Nanobody variants against a ChrR-like cupin domain

A tryptophan in a loop marks this site on the ChrR-like cupin domain-containing protein from Streptomycetaceae, with hydrophobic and charged strand residues nearby. Every structure here is computed, and every change in binding is a prediction rather than a measurement.

Target: MTDLPKGWDIAHDGELAGTEWIPWGTDGRARAKIAARADGYHVAVVEAEPGYRTDPHIHENTEFFYLIEGRVSNQGHTITAGGLFAAAVGSEHNDFVAETKVKYLSIFKL

Starting nanobody: QVQLVESGGGLVQVGGSLRLSCVVSGSDSGAIFSGWYRQAPGKRREMVADIFSGAYAFYAGSVKGRFTISRDNAKKTSYLQMNNVKPEDTGVYYCRLALWGSYWGQGTQVTVSS

Structure prediction before any mutation:
């Protein structure tokens, strides 16, 4: 039993650094760490190479995104570091491209 | 094409145990998420347990300490060990693979009786 408060998951920087990278996407251009989880939500730290694209999908649950480094084109809008989005249930996500090397948070529920 | 086949459901007495299996056939397209979900009559489908490839398992509060999810990558099989079952565990259990793709099994019935 960890000593975390009930219902909390915490990823300290040292633990996050030791967390295993897993492949992300289908083209070999991205990798991620699952940093924290609560109520079926996952907080993933994603690193991706230029040209990385996500597969088209419809959001079954709200997705939040925060760009830490780099630039993406998302749904016709350019997002640079410090930028973010929220995509509501039922919305379509069909045009996401890393224009540079990027690092971002993706917060999603499956 | 990817197909998921659940097995191991059936009738179990309160306090008993069952082990559910989910065998993946076909090319899994690099899926890294395995999950078990359940649906009781008149209720929404809910997450029971999930695991990312090689990562920590996560459980719904109602099953934590009683259920264990595991994977055997060589057999392409996910398991849900259900111990100390309760009447509220009755429902249809579905396995899921995702990221990348999203695939569901057909479901296997678990009925908990006294």
């Amino acid at each position: 039993m960890t000593d975390l408060p009930k219902g909390w998951d915490i990823a300290h920087d040292g633990e996050l650094a030791g967390t295993e990278w897993i492949p992300w996407g289908t083209d070999g251009r991205a990798r991620a760490k699952i940093a924290a989880r609560a109520d079926g939500y996952h907080v993933a730290v994603v690193e991706a190479e230029p040209g990385y694209r996500t597969d088209p999908h419809i959001h079954e649950n709200t997705e939040f995104f925060y760009l830490i480094e780099g630039r993406v084109s998302n749904q016709g809008h350019t997002i640079t570091a410090g930028g973010l989005f929220a995509a509501a249930v039922g919305s379509e996500h069909n045009d996401f491209v890393a224009e540079t090397k990027v690092k971002y948070l993706s917060i999603f529920k499956l | 094409q990817v197909q998921l086949v659940e097995s191991g459901g059936g009738l179990v007495q309160v306090g008993g145990s069952l082990r559910l299996s989910c065998v993946v056939s076909g090319s899994d397209s690099g899926a890294i998420f395995s999950g078990w979900y359940r649906q009781a009559p008149g209720k929404r489908r809910e997450m029971v347990a999930d695991i990312f490839s090689g990562a920590y398992a996560f459980y719904a509060g109602s099953v934590k300490g009683r259920f264990t999810i595991s994977r055997d990558n060589a057999k392409k099989t996910s398991y849900l060990q259900m111990n100390n079952v309760k009447p509220e565990d009755t429902g249809v259990y579905y396995c899921r693979l995702a990221l990348w793709g999203s695939y569901w099994g057909q479901g296997t019935q678990v009925t908990v009786s006294s």

Numbering runs sequentially along each chain, not by an antibody scheme. Each variant is made from, and compared with, the best design so far.

1. F52H, in CDR2, gives a poorer predicted binder. The phenylalanine rests against the target's I22, I34, R37 and H42, whereas the histidine variant cannot be placed reliably. A smaller, more polar ring probably suits this largely hydrophobic spot less well.

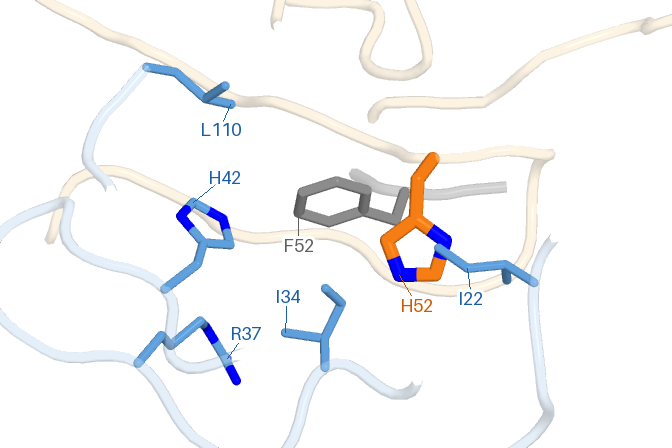
F52H beside target I22, I34, R37 and H42, with the old side chain gray, the new one orange and target residues blue. These views use one predicted model apiece and draw its polar contacts as dashes; the text goes by what most predictions agree on, which may be fewer bonds.

2. With F52W, predicted affinity is higher. The indole keeps target I22, I34 and H42, gives up R37, and reaches W24, F108 and L110, while binder Y56 gains I22. The larger ring appears to fill the hydrophobic space more fully. W52 is carried forward.

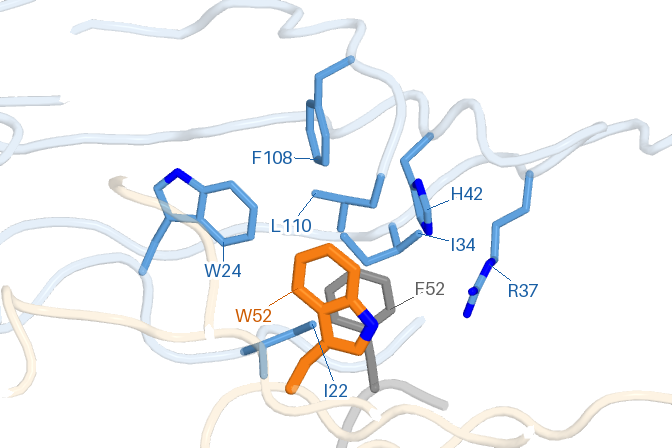
F52W among target I22, W24, I34, H42, F108 and L110.

3. R96N and W100N, both in CDR3, are together predicted to bind far more weakly. R96 forms a salt bridge with target E60 and touches L110, and W100 lies against target W24, T54, D55 and H57. The variant has no dependable pose. Asparagine supplies neither the charge nor the broad ring, but the two losses cannot be separated.

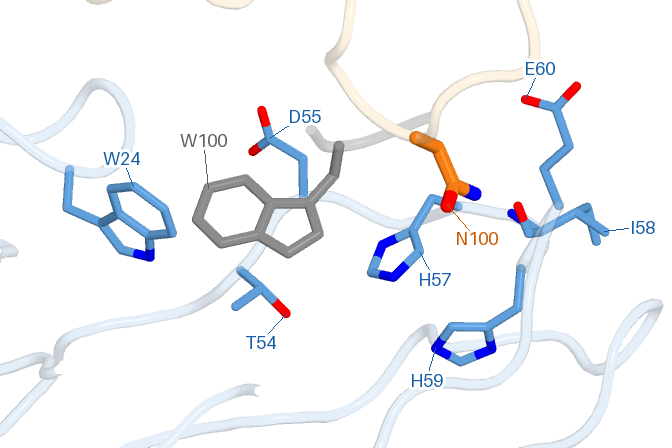
W100N, overlaid on the earlier pose, near target W24, T54, D55 and H57.

4. The predicted effect of S29L, in CDR1, is strongly negative. The serine only grazes target D55, and with leucine the binding position becomes uncertain. So faint a contact does not explain the size of the loss, though leucine may disturb the loop.

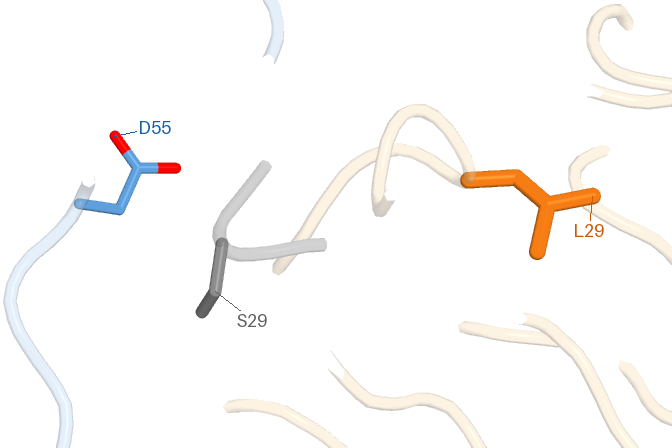
S29L, overlaid on the earlier pose, near target D55.

5. D28T in CDR1 with G101T in CDR3 is expected to be a stronger binder. Position 28 makes no lasting contact either way, and position 101 trades a brush with target H57 for one with E60. Elsewhere, binder Y56 gains target T19, L99 gains W24, and W100 leaves W24 and D55 for F108. CDR3 may be settling differently, but neither replacement can be credited alone. Both are kept.

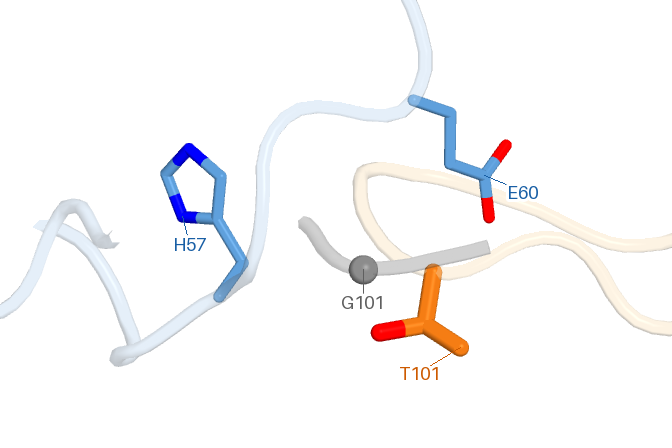
G101T near target H57 and E60.

6. Combining F58G in CDR2 with W100Y lowers predicted affinity. F58 covers target I34 and R37, while glycine only skims R37. Y100 keeps target H57 but exchanges F108 for T54. New hydrogen bonds, from binder W52 to H42 and from Y56 to T19 and the E20 backbone, apparently fail to make up for the lost packing.

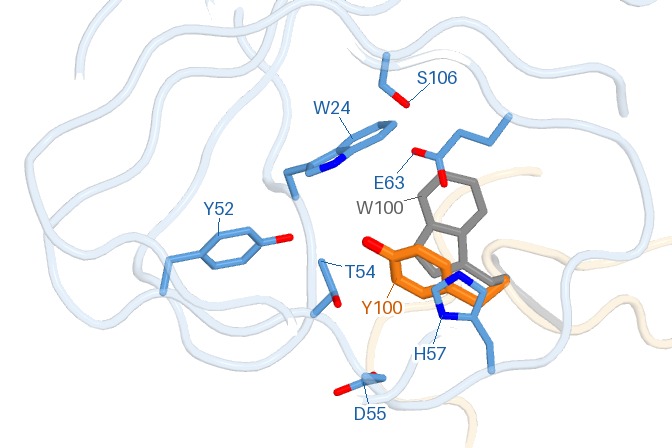
W100Y with target W24, T54, D55, H57 and E63.

7. W100Y alone is also a poorer predicted binder. Tryptophan spans target H57 and F108, whereas tyrosine lies against T54, D55 and H57, and binder L99 loses L110. The smaller ring seems less able to hold CDR3 against the hydrophobic patch.

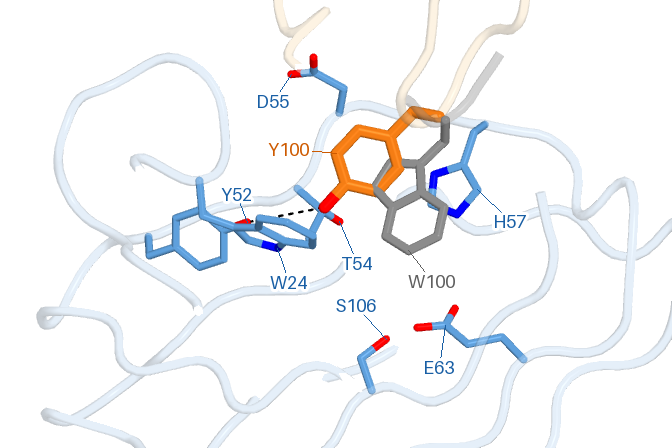
W100Y near target T54, D55, H57 and E63.

8. Y56L, in CDR2, is predicted to bind more tightly. Tyrosine touches target T19 and I22, while leucine sits against I22 and I34, and binder S53 gains a hydrogen bond to the P23 backbone. A branched aliphatic side chain plausibly fits these isoleucines better. L56 joins the best design so far.

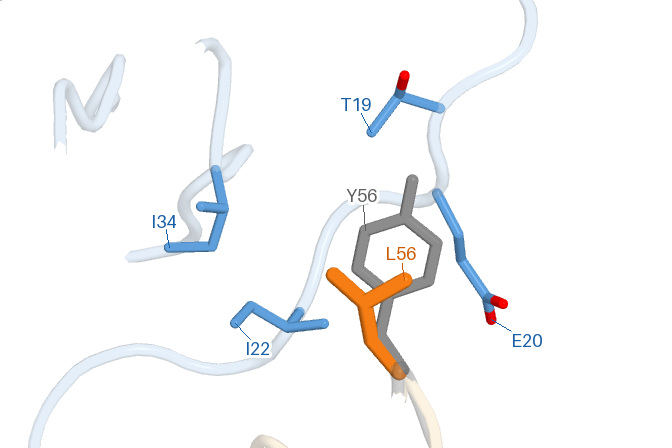
Y56L with target T19, E20, I22 and I34.

9. For I32Q, in CDR1, the predicted effect is negative. Isoleucine leans on target W24, and glutamine instead hydrogen-bonds to the G25 backbone. Binder S53 loses its bond to P23, L99 loses L110, and W100 slides from F108 toward T54 and D55. The new polar contact seems a poor trade for nonpolar packing.

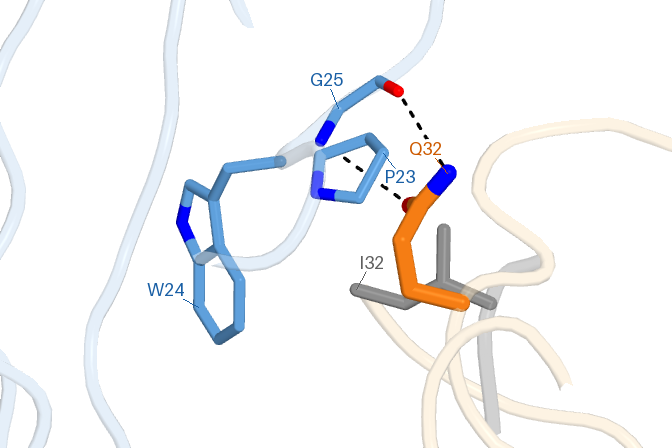
I32Q beside target P23, W24 and G25.

10. S102V, in CDR3, is expected to be a much weaker binder. Serine hydrogen-bonds to target E60 through both backbone and side chain. Valine still touches E60 but makes neither bond, probably leaving the carboxylate poorly satisfied. Binder L56 also loses I22, and W100 moves from F108 to D55.

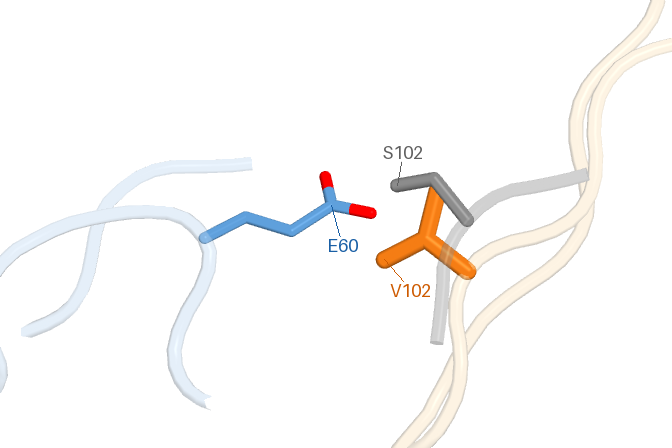
S102V next to target E60.

11. S53L, in CDR2, leaves predicted affinity about the same. The hydrogen bond to the backbone of target P23 gives way to packing against that proline, and one contact may offset the other. Serine stays.

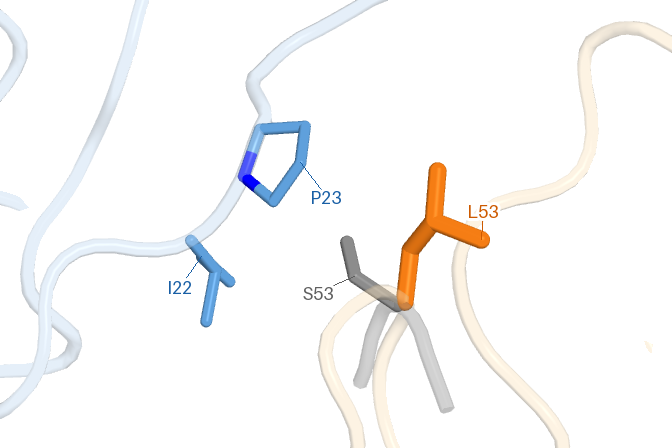
S53L near target I22 and P23.

12. L56V has a roughly neutral predicted effect. Valine keeps target I22 and touches E20 instead of I34, while binder S53 loses its bond to P23. Neither that bond nor this I34 contact therefore looks essential. Leucine is retained.

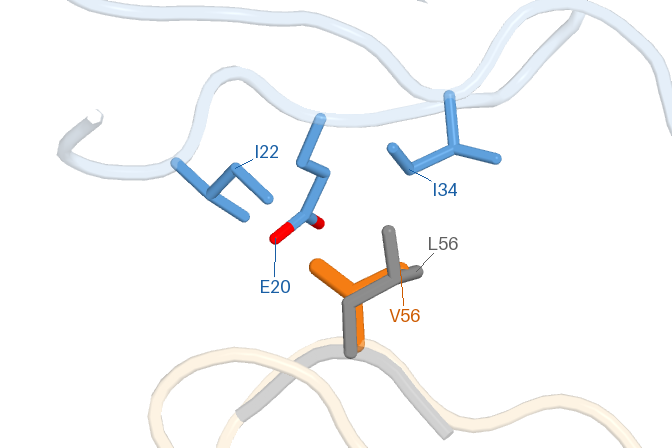
L56V with target E20, I22 and I34.

13. With L99G, in CDR3, predicted affinity is far lower. Leucine nestles against target F108 and L110, and glycine holds no stable contact. Binder W100 also exchanges F108 for T54, and S102 loses a hydrogen bond to E60. The leucine probably both covers hydrophobic surface and steadies the loop.

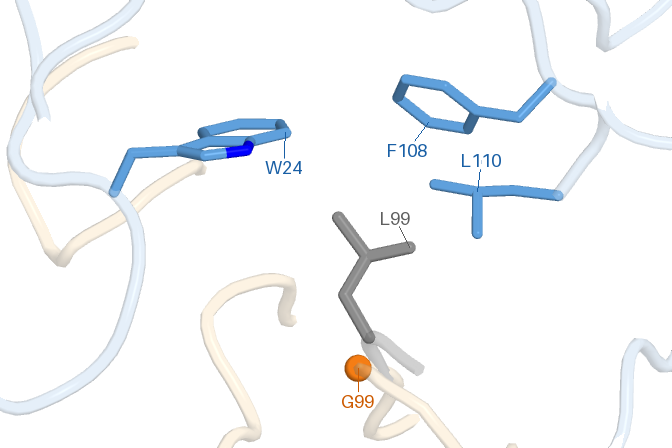
L99G near target W24, F108 and L110.

14. I32Q paired with W100Y is predicted to bind more weakly, as each is alone. Here glutamine stays against target W24. Tyrosine keeps H57 but leaves E63 and F108 to lie against D55 and bond to its backbone. Binder L99 loses F108 and L110, and S53 its bond to P23. Again, a new hydrogen bond does not appear to replace hydrophobic contact.

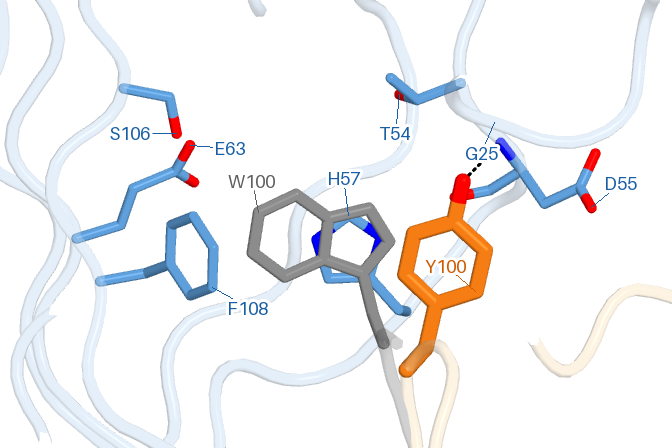
W100Y with target D55, H57, E63 and F108.

15. S53R with L56F makes a far poorer predicted binder. Arginine loses the serine's hydrogen bond and only brushes target I22 and P23. Phenylalanine leaves I22 and I34 and scarcely reaches E20, while binder W100 shifts from F108 to D55. The bulkier pair may keep CDR2 from seating closely, though neither can be blamed alone.

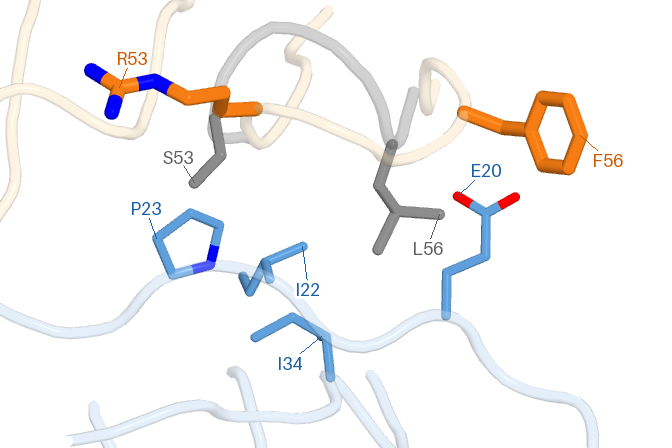
S53R and L56F near target E20, I22, P23 and I34.

16. The predicted effect of F58Q is large and negative. Glutamine keeps target R37 but loses I34, and the nanobody shifts, costing binder S53 its bond to P23, L56 its contact with I22, and L99 its contact with F108. The ring probably helps seat CDR2, although the contacts do not fully explain why the glycine in variant 6 costs less.

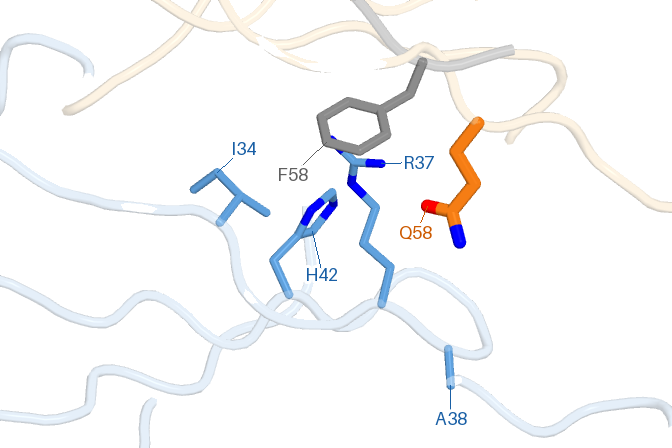
F58Q beside target I34, R37 and H42.

The best design overall is variant 8, carrying D28T, F52W, Y56L and G101T. It is expected to be a much stronger binder than the start, with moderate confidence in its modelled interface.

Final nanobody: QVQLVESGGGLVQVGGSLRLSCVVSGSTSGAIFSGWYRQAPGKRREMVADIWSGALAFYAGSVKGRFTISRDNAKKTSYLQMNNVKPEDTGVYYCRLALWTSYWGQGTQVTVSS

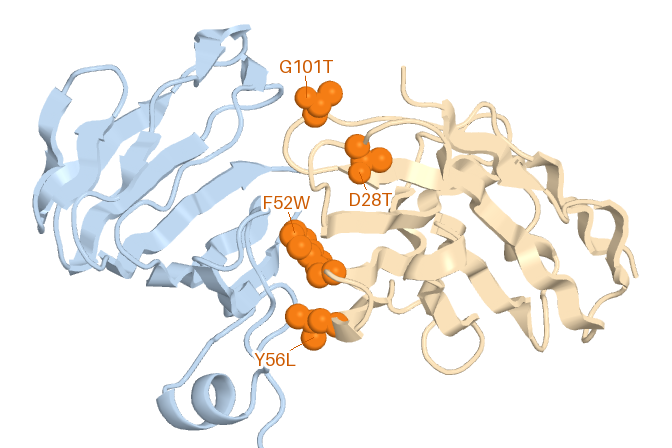
The final complex, with the target pale blue, the binder pale orange and side chains that differ from the start as orange spheres.

The predictions favor thorough cover of the hydrophobic surface formed by target I22, W24, I34, F108 and L110. On the binder, that means tryptophan at 52, leucine at 99, tryptophan at 100 reaching target H57 and F108, isoleucine at 32, phenylalanine at 58, and leucine or valine at 56. At the polar edge they favor serine at 102, hydrogen-bonded to target E60. Binder D50 pairs with target R37 and binder F33 touches L110, though neither is varied here, and position 53 accepts serine or leucine.

The predictions argue against smaller or more polar side chains at 52, 58, 99 and 100, even where new hydrogen bonds form. They also disfavor glutamine at 32, leucine at 29, valine at 102, and the bulky pairing of arginine at 53 with phenylalanine at 56.